# A nanobody on an acidic loop: changes at the interface, one by one

The surface this binder covers is a patchwork. One part is greasy and aromatic: F78 on a loop, F92 and L94 on strands, and Y124 near the chain's end. Beside it runs a loop, P101 to G105, which carries the acidic E103 and exposes backbone that can hydrogen-bond. D108 adds more negative charge nearby.

The target is a transcobalamin-like C-terminal domain-containing protein from Bacillaceae. Everything said here about structure and binding is computed; none of it has been measured at the bench.

Target sequence: MKKWLFSFLVVLVMLTGCANDGEGASSEVTDPIDVDIIISLDNDAERLVDETLTVNDGANLLEVLTDEYDIEKTADGFIQSIEGHAQTSSAFWLFDVNGAPSEVGAGDVELSDGDDIHFDLHEYEG

The binder is a nanobody, numbered sequentially along its chain.

Starting design: QVQLQESGGGLVQPGGSLRLSCAASGSTISGDVVGWYRQDPGKGRELVALIYSDGYKIYAGSVKGRFTISRDNAKNTVYLEMSSLKPEDTAVYYCNALKYDDDGNVEDFWGQGTQVTVSS

A model of the two together, with the target as the first chain:
């Protein structure tokens, strides 16, 4: 059974969200920007995610990914699996920011309006 | 231009340890993404480990928990500490640095390689 049949849950969540207003919510968007997120496999042969997210200006990329997607990572923040697809002995999660390979891990990327983020799991043979 | 020189390879028994060094000259590598790769004869180079400029690290699954990549910016050097070595770790190990120019283009630089042989 696919969860898209529970688009009625969005309505239910809105009703229940009113009960806990103001307690511990850190996901509020007060300075909105739009960023494009692509998550794909095998050098963009299959796209798992291709969407625009509205987040706070300067939001931490790793935190955004962890909030929005199914991420497994080490205690040090090193990504091991995205959306159920784990790194292997020869395939790795690597990402580009605005068309260039990132120089830093996702935990050190601050997002700006219009950023294009592209994660891809692929084999690397040098 | 940057030149990379690997050292620390050699012959070691299974279960042993080695420390590889990648010393850079000609420019700094502190802001670069630096990797260790290895190559068997007749095959392409496979990624072993990466270290990013902020200390983010990637390890191949076959070496995770046994190898540690690290960076010493004061010495302009990246290390690969290898422990619990296995015969399948036998390869030529190469250091690579990914450098970004002012226009955002990426260029990679390779060392000459150092042989690691794990055999009883």
């Amino acid at each position: 059974m696919k969860k898209w049949l529970f688009s009625f849950l969005v309505v239910l969540v809105m009703l229940t969200g009113c009960a806990n207003d103001g307690e511990g919510a850190s996901s509020e968007v007060t300075d909105p920007i739009d960023v494009d997120i692509i998550i794909s496999l095998d050098n963009d042969a299959e796209r798992l995610v291709d969407e625009t997210l509205t987040v706070n200006d300067g939001a931490n990329l790793l935190e955004v990914l962890t909030d929005e997607y199914d991420i497994e990572k080490t205690a040090d923040g090193f990504i091991q699996s995205i959306e159920g697809h784990a790194q292997t002995s020869s395939a790795f999660w690597l990402f580009d920011v605005n068309g260039a390979p990132s120089e830093v891990g996702a935990g050190d990327v601050e997002l700006s309006d219009g950023d294009d983020i592209h994660f891809d799991l692929h084999e690397y043979e040098g | 231009q940057v030149q990379l020189q690997e050292s620390g390879g050699g012959l070691v028994q299974p279960g042993g340890s080695l420390r590889l060094s990648c010393a850079a000259s000609g420019s700094t590598i502190s802001g670069d993404v630096v990797g260790w790769y290895r190559q068997d004869p007749g095959k392409g180079r496979e990624l072993v480990a990466l270290i990013y400029s902020d200390g983010y690290k990637i390890y191949a699954g076959s070496v995770k928990g046994r190898f540690t990549i690290s960076r010493d910016n004061a010495k302009n050097t990246v290390y690969l500490e290898m422990s619990s070595l296995k015969p399948e770790d036998t390869a030529v190990y190469y250091c690579n640095a990914l450098k970004y120019d002012d226009d955002g283009n990426v260029e990679d630089f390779w060392g000459q390689g150092t042989q690691v042989t794990v055999s009883s």

In this design, CDR2 does much of the work. Y52, S53 and D54 meet the acidic loop, Y56 reaches F78, G105 and I79, and I58 sits against F92. V33 from CDR1 and Y100 from CDR3 also touch the loop, while framework residues Y37, R45, L47 and A60 cover the Y124, G126 and F92 side. Each round makes one change to the working design, meaning the best so far.

## Round 1: G to Y at position 55

G55 lies in CDR2 between two contact residues, D54 and Y56, but has no steady target contact itself. Putting Y there is predicted to impair binding severely, and the model can no longer place the binder with confidence. A likely reason is size: glycine has no side chain, and a large ring needs room. The starting design stays the working design.

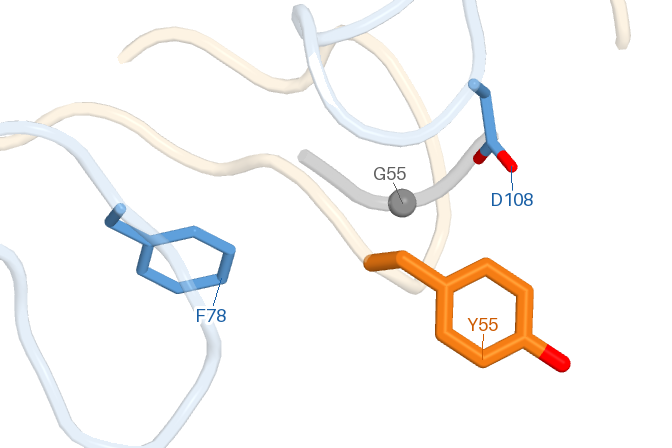
Y55 (orange) in place of G55 (gray), laid onto the earlier pose, with target residues F78 and D108 in blue. Here and below, any dashes link polar atoms that lie close in one sampled model; the description keeps to bonds found in a majority of the models.

## Round 2: Y to K at position 100

Y100, in CDR3, rests against the target's P101 and E103, and its side chain hydrogen-bonds to the backbone of P101. With K instead, the design is much less likely to bind, by the model, and no reliable placement emerges. Lysine's positive charge might seem to suit E103, but it lacks the aromatic ring, which probably matters more here. The working design is unchanged.

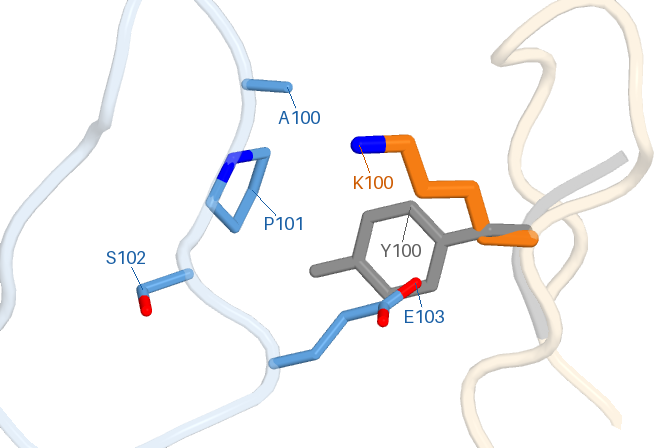
Y100 to K, laid onto the earlier pose, with target residues A100, P101, S102 and E103.

## Round 3: Y to V at position 56

Y56 packs against F78 and G105 of the target, and its side chain hydrogen-bonds to the backbone of I79. The change to V is expected to reduce affinity sharply, again with no trustworthy pose. Valine is smaller and cannot make a side-chain hydrogen bond, so it plausibly gives up both kinds of contact. The change is dropped.

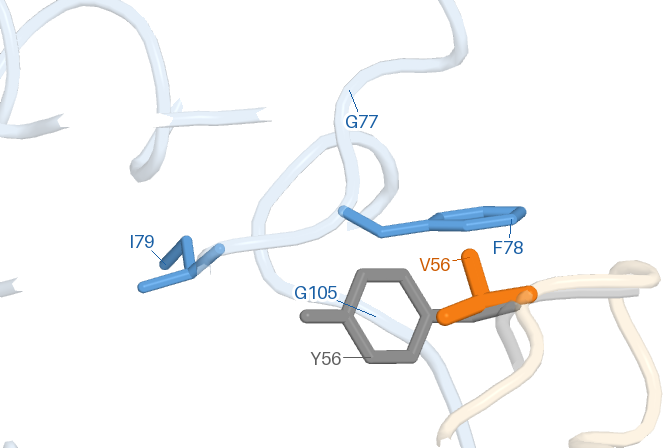
Y56 to V, laid onto the earlier pose, with target residues G77, F78, I79 and G105.

## Round 4: D to G at position 54

D54 is a mixed case. It packs against V104 and D108 and its side chain hydrogen-bonds to the backbone of G105, yet its negative charge sits near that of D108. Replacing it with G ranks far lower, and the predicted placement becomes unreliable. Glycine removes the charge clash but also the side chain that makes the bond, which suggests the bond is worth more than the relief. D54 stays.

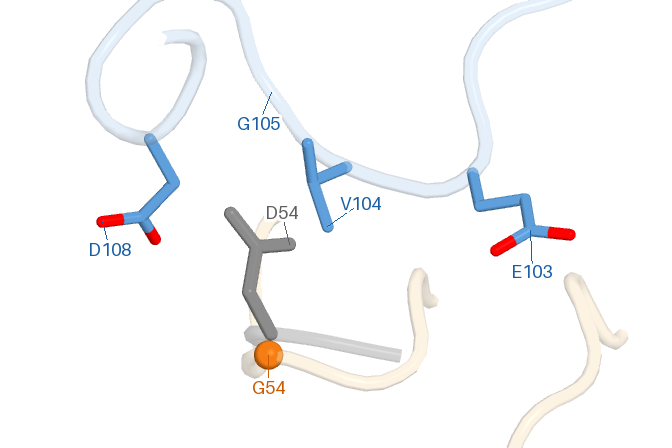
D54 to G, laid onto the earlier pose, with target residues E103, V104, G105 and D108.

## Round 5: V to H at position 33

V33, in CDR1, packs against the target's E103. H at this position is predicted to impair binding by a wide margin, and the model finds no dependable pose. Histidine is bulkier and more polar than valine, so it may fit this spot poorly. The working design keeps V33.

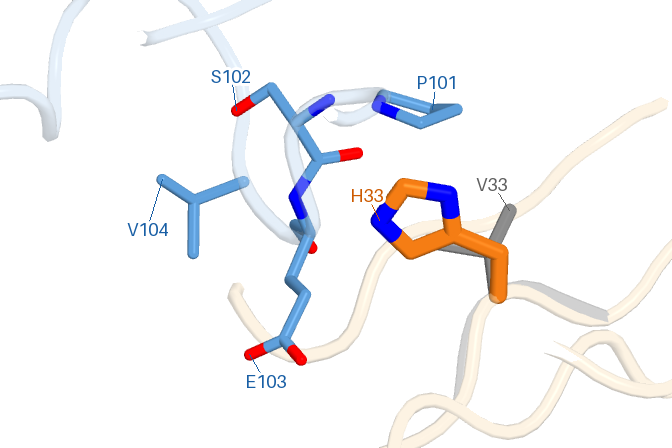
V33 to H, laid onto the earlier pose, with target residues P101, S102, E103 and V104.

## Round 6: L to I at position 50

L50, at the start of CDR2, only grazes L94 on the target. Swapping in I makes the design less likely to bind, by the model, though this drop is smaller than those before it. I50 keeps the same light touch, but I58 elsewhere in CDR2 loses its packing against F92. The two side chains are equally greasy but differently shaped, and that may be enough to disturb the neighborhood. L50 remains.

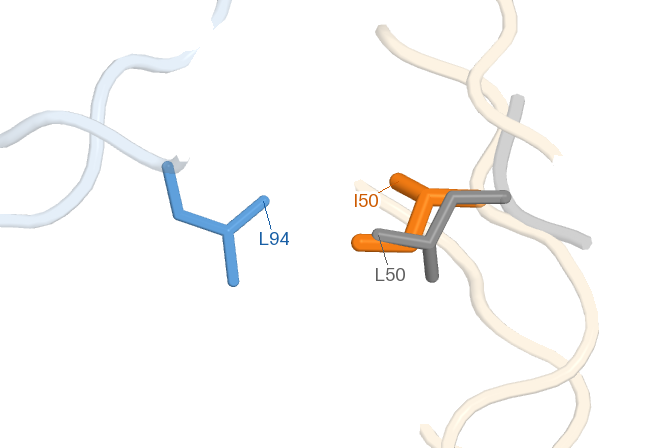
L50 to I, with target residue L94.

## Round 7: Y to W at position 52

Y52 packs against S102, E103 and V104, in the middle of the acidic loop. W in its place ranks far lower, with no confident placement to examine. Tryptophan is aromatic too, so a ring alone does not seem to suffice; its greater bulk is a plausible problem. The change is not kept.

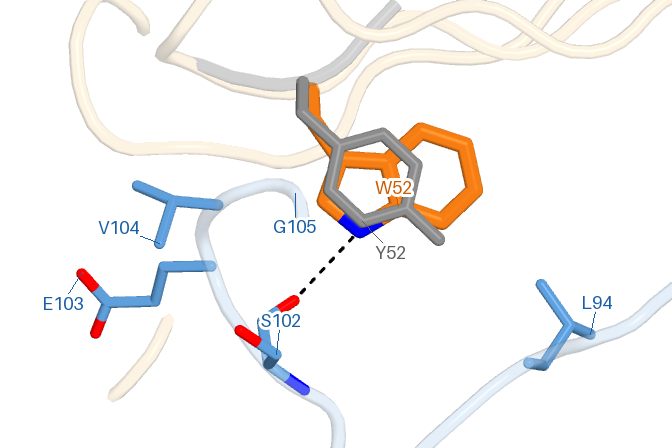
Y52 to W, with target residues L94, S102, E103, V104 and G105.

## Round 8: Y to I at position 52

The same residue is tested with a smaller, aliphatic side chain. I is also expected to reduce affinity greatly, and once more the pose cannot be trusted. Isoleucine lacks both the ring and the hydroxyl of tyrosine, so it probably covers the loop less well. Y52 stays in the working design.

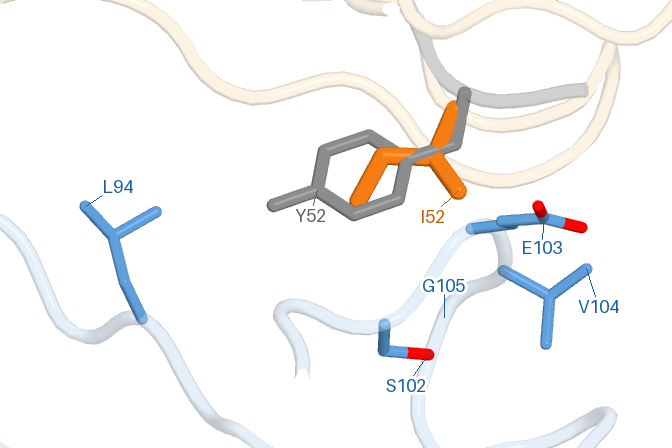
Y52 to I, laid onto the earlier pose, with target residues L94, S102, E103, V104 and G105.

## Round 9: L to K at position 50

Position 50 returns, now with a charged side chain near the target's L94. K is predicted to impair binding much more than I did, and the model loses its grip on the binding pose. A positive charge beside a greasy leucine is a likely mismatch. L50 is retained.

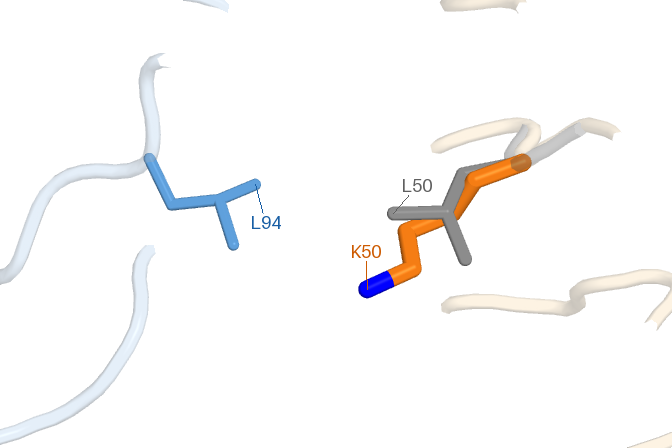
L50 to K, laid onto the earlier pose, with target residue L94.

## Round 10: Y to F at position 59

Y59, late in CDR2, makes only slight contact with F92. F differs from Y by a single missing hydroxyl. The change is predicted to improve binding, and it is carried forward. The contacts do not say why: F59 touches F92 as lightly as before, and framework residue Y37 even loses its hydrogen bond to Y124.

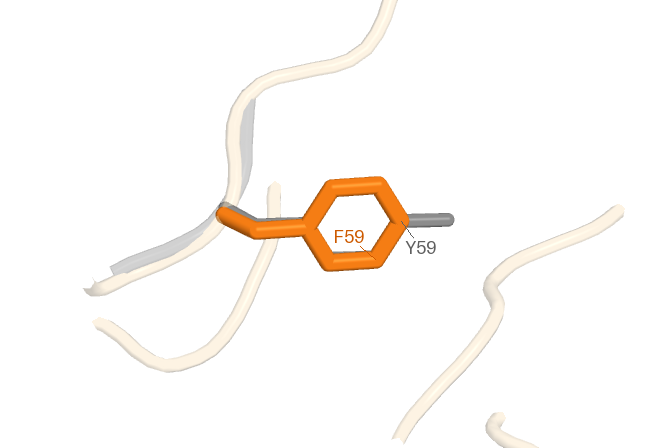
Y59 to F, shown without target residues because none is close enough.

## Round 11: S to R at position 53

S53 sits opposite the target's E103, joined to it by a hydrogen bond between the two backbones and another from the serine side chain to the E103 backbone. R ranks higher than the working design and replaces it. The backbone pairing survives, while the arginine side chain packs against E103 and V104 and forms a salt bridge with E103. Opposite charges offer a natural explanation for the predicted gain.

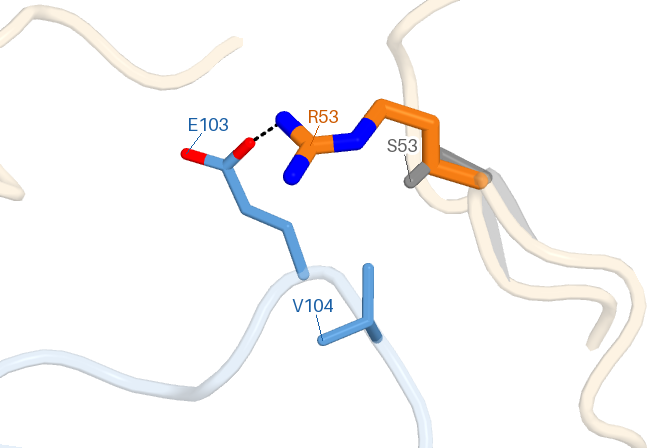
S53 to R, with target residues E103 and V104.

## Round 12: D to Y at position 103

The binder's own D103, in CDR3, has no steady contact with the target. Y there is expected to reduce affinity, and it too makes no steady contact. The interface therefore offers no explanation, and the working design continues with F59 and R53.

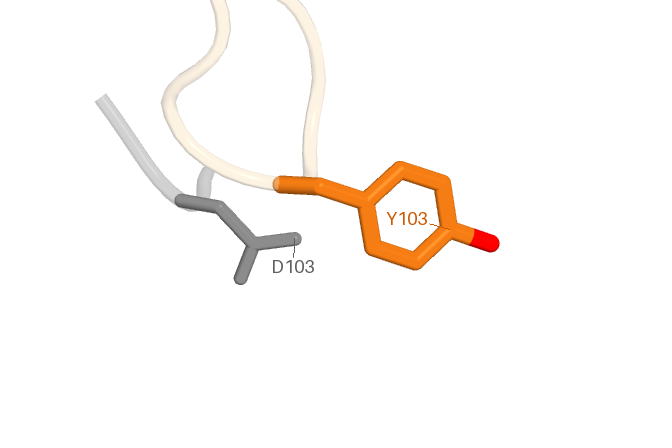
D103 to Y on the binder, shown without target residues because none is close enough.

## Round 13: I to Y at position 58

I58 packs against F92 on the target strand. Changing it to Y makes binding far less likely, by the model, and leaves no pose worth interpreting. Tyrosine is larger and more polar, so the space beside F92 may not accommodate it. I58 is kept.

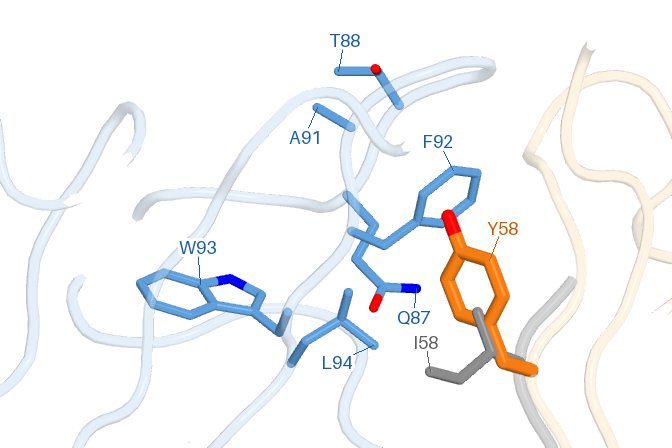
I58 to Y, laid onto the earlier pose, with target residues Q87, T88, A91, F92, W93 and L94.

## Round 14: K to L at position 57

K57 rests against F78 of the target. L ranks lower, although it packs on F78 too and Y100 regains a hydrogen bond to the backbone of P101. On contacts alone this looks like an even trade or better, so the predicted loss stays unexplained. K57 remains.

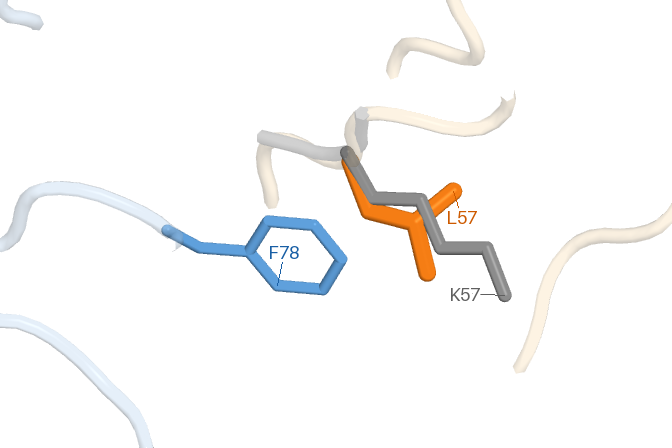
K57 to L, with target residue F78.

## Round 15: G to L at position 31

G31, in CDR1, lightly touches E103. L is predicted to impair binding badly: the binder settles in a different pose, and L31 has no steady contact with the target. The added bulk may be what the original placement cannot absorb. The change is set aside.

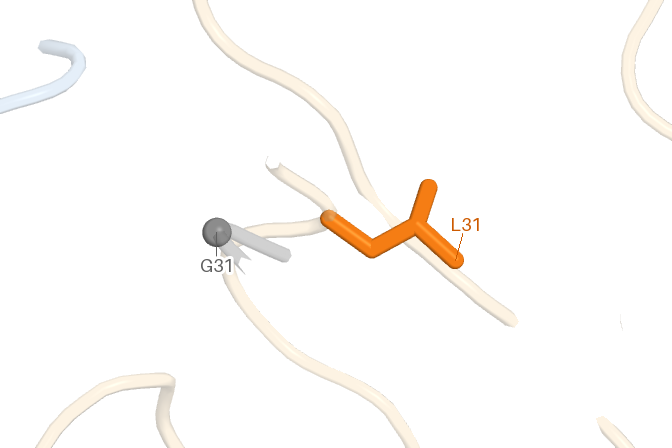
G31 to L, with the old binder laid onto the new pose and no target residue close enough to draw.

## The final design

The best design carries two changes from the start, Y59 to F and S53 to R, and ranks far higher than the starting design.

Final design: QVQLQESGGGLVQPGGSLRLSCAASGSTISGDVVGWYRQDPGKGRELVALIYRDGYKIFAGSVKGRFTISRDNAKNTVYLEMSSLKPEDTAVYYCNALKYDDDGNVEDFWGQGTQVTVSS

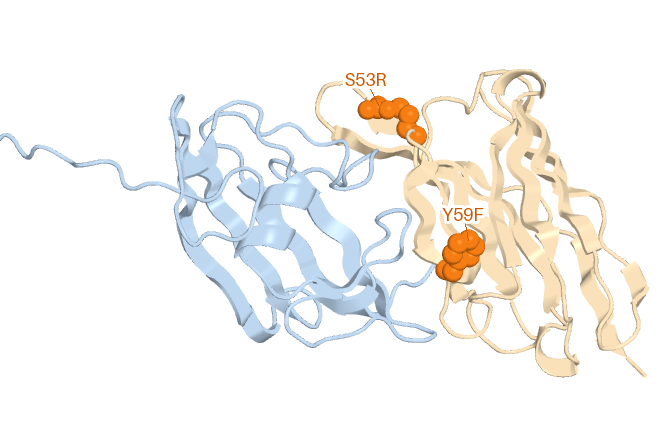
The whole final complex, with the target pale blue, the binder pale orange and the changed side chains, F59 and R53, as orange spheres.

The model is only moderately confident in this interface. R53 holds E103, D54 still bonds to the G105 backbone, and Y56 still bridges F78, G105 and I79. Framework residues G61, S62 and K64 now hydrogen-bond to T88, S89 and Q80.

## What this target wants from a binder

The predictions favor a CDR2 that grips the acidic loop. At position 53, a positive side chain suits E103. At 54, aspartate looks worth keeping for its bond to the G105 backbone, despite D108 nearby. Tyrosine is favored at 52, where both a larger aromatic and an aliphatic residue rank far lower, and also at 56 and 100, where the single replacements tried do the same.

Around F92 and L94, the predictions favor greasy side chains of the right shape: leucine at 50 and isoleucine at 58. Phenylalanine at 59 helps for reasons the contacts don't reveal. Valine at 33 is preferred to histidine.

What to avoid is bulk at glycines 31 and 55, and lysine at 50 or 100. A positive charge appears to help where it meets E103 directly, not simply anywhere near the loop. Lysine at 57 and aspartate at 103 are also best left alone, though why is unclear.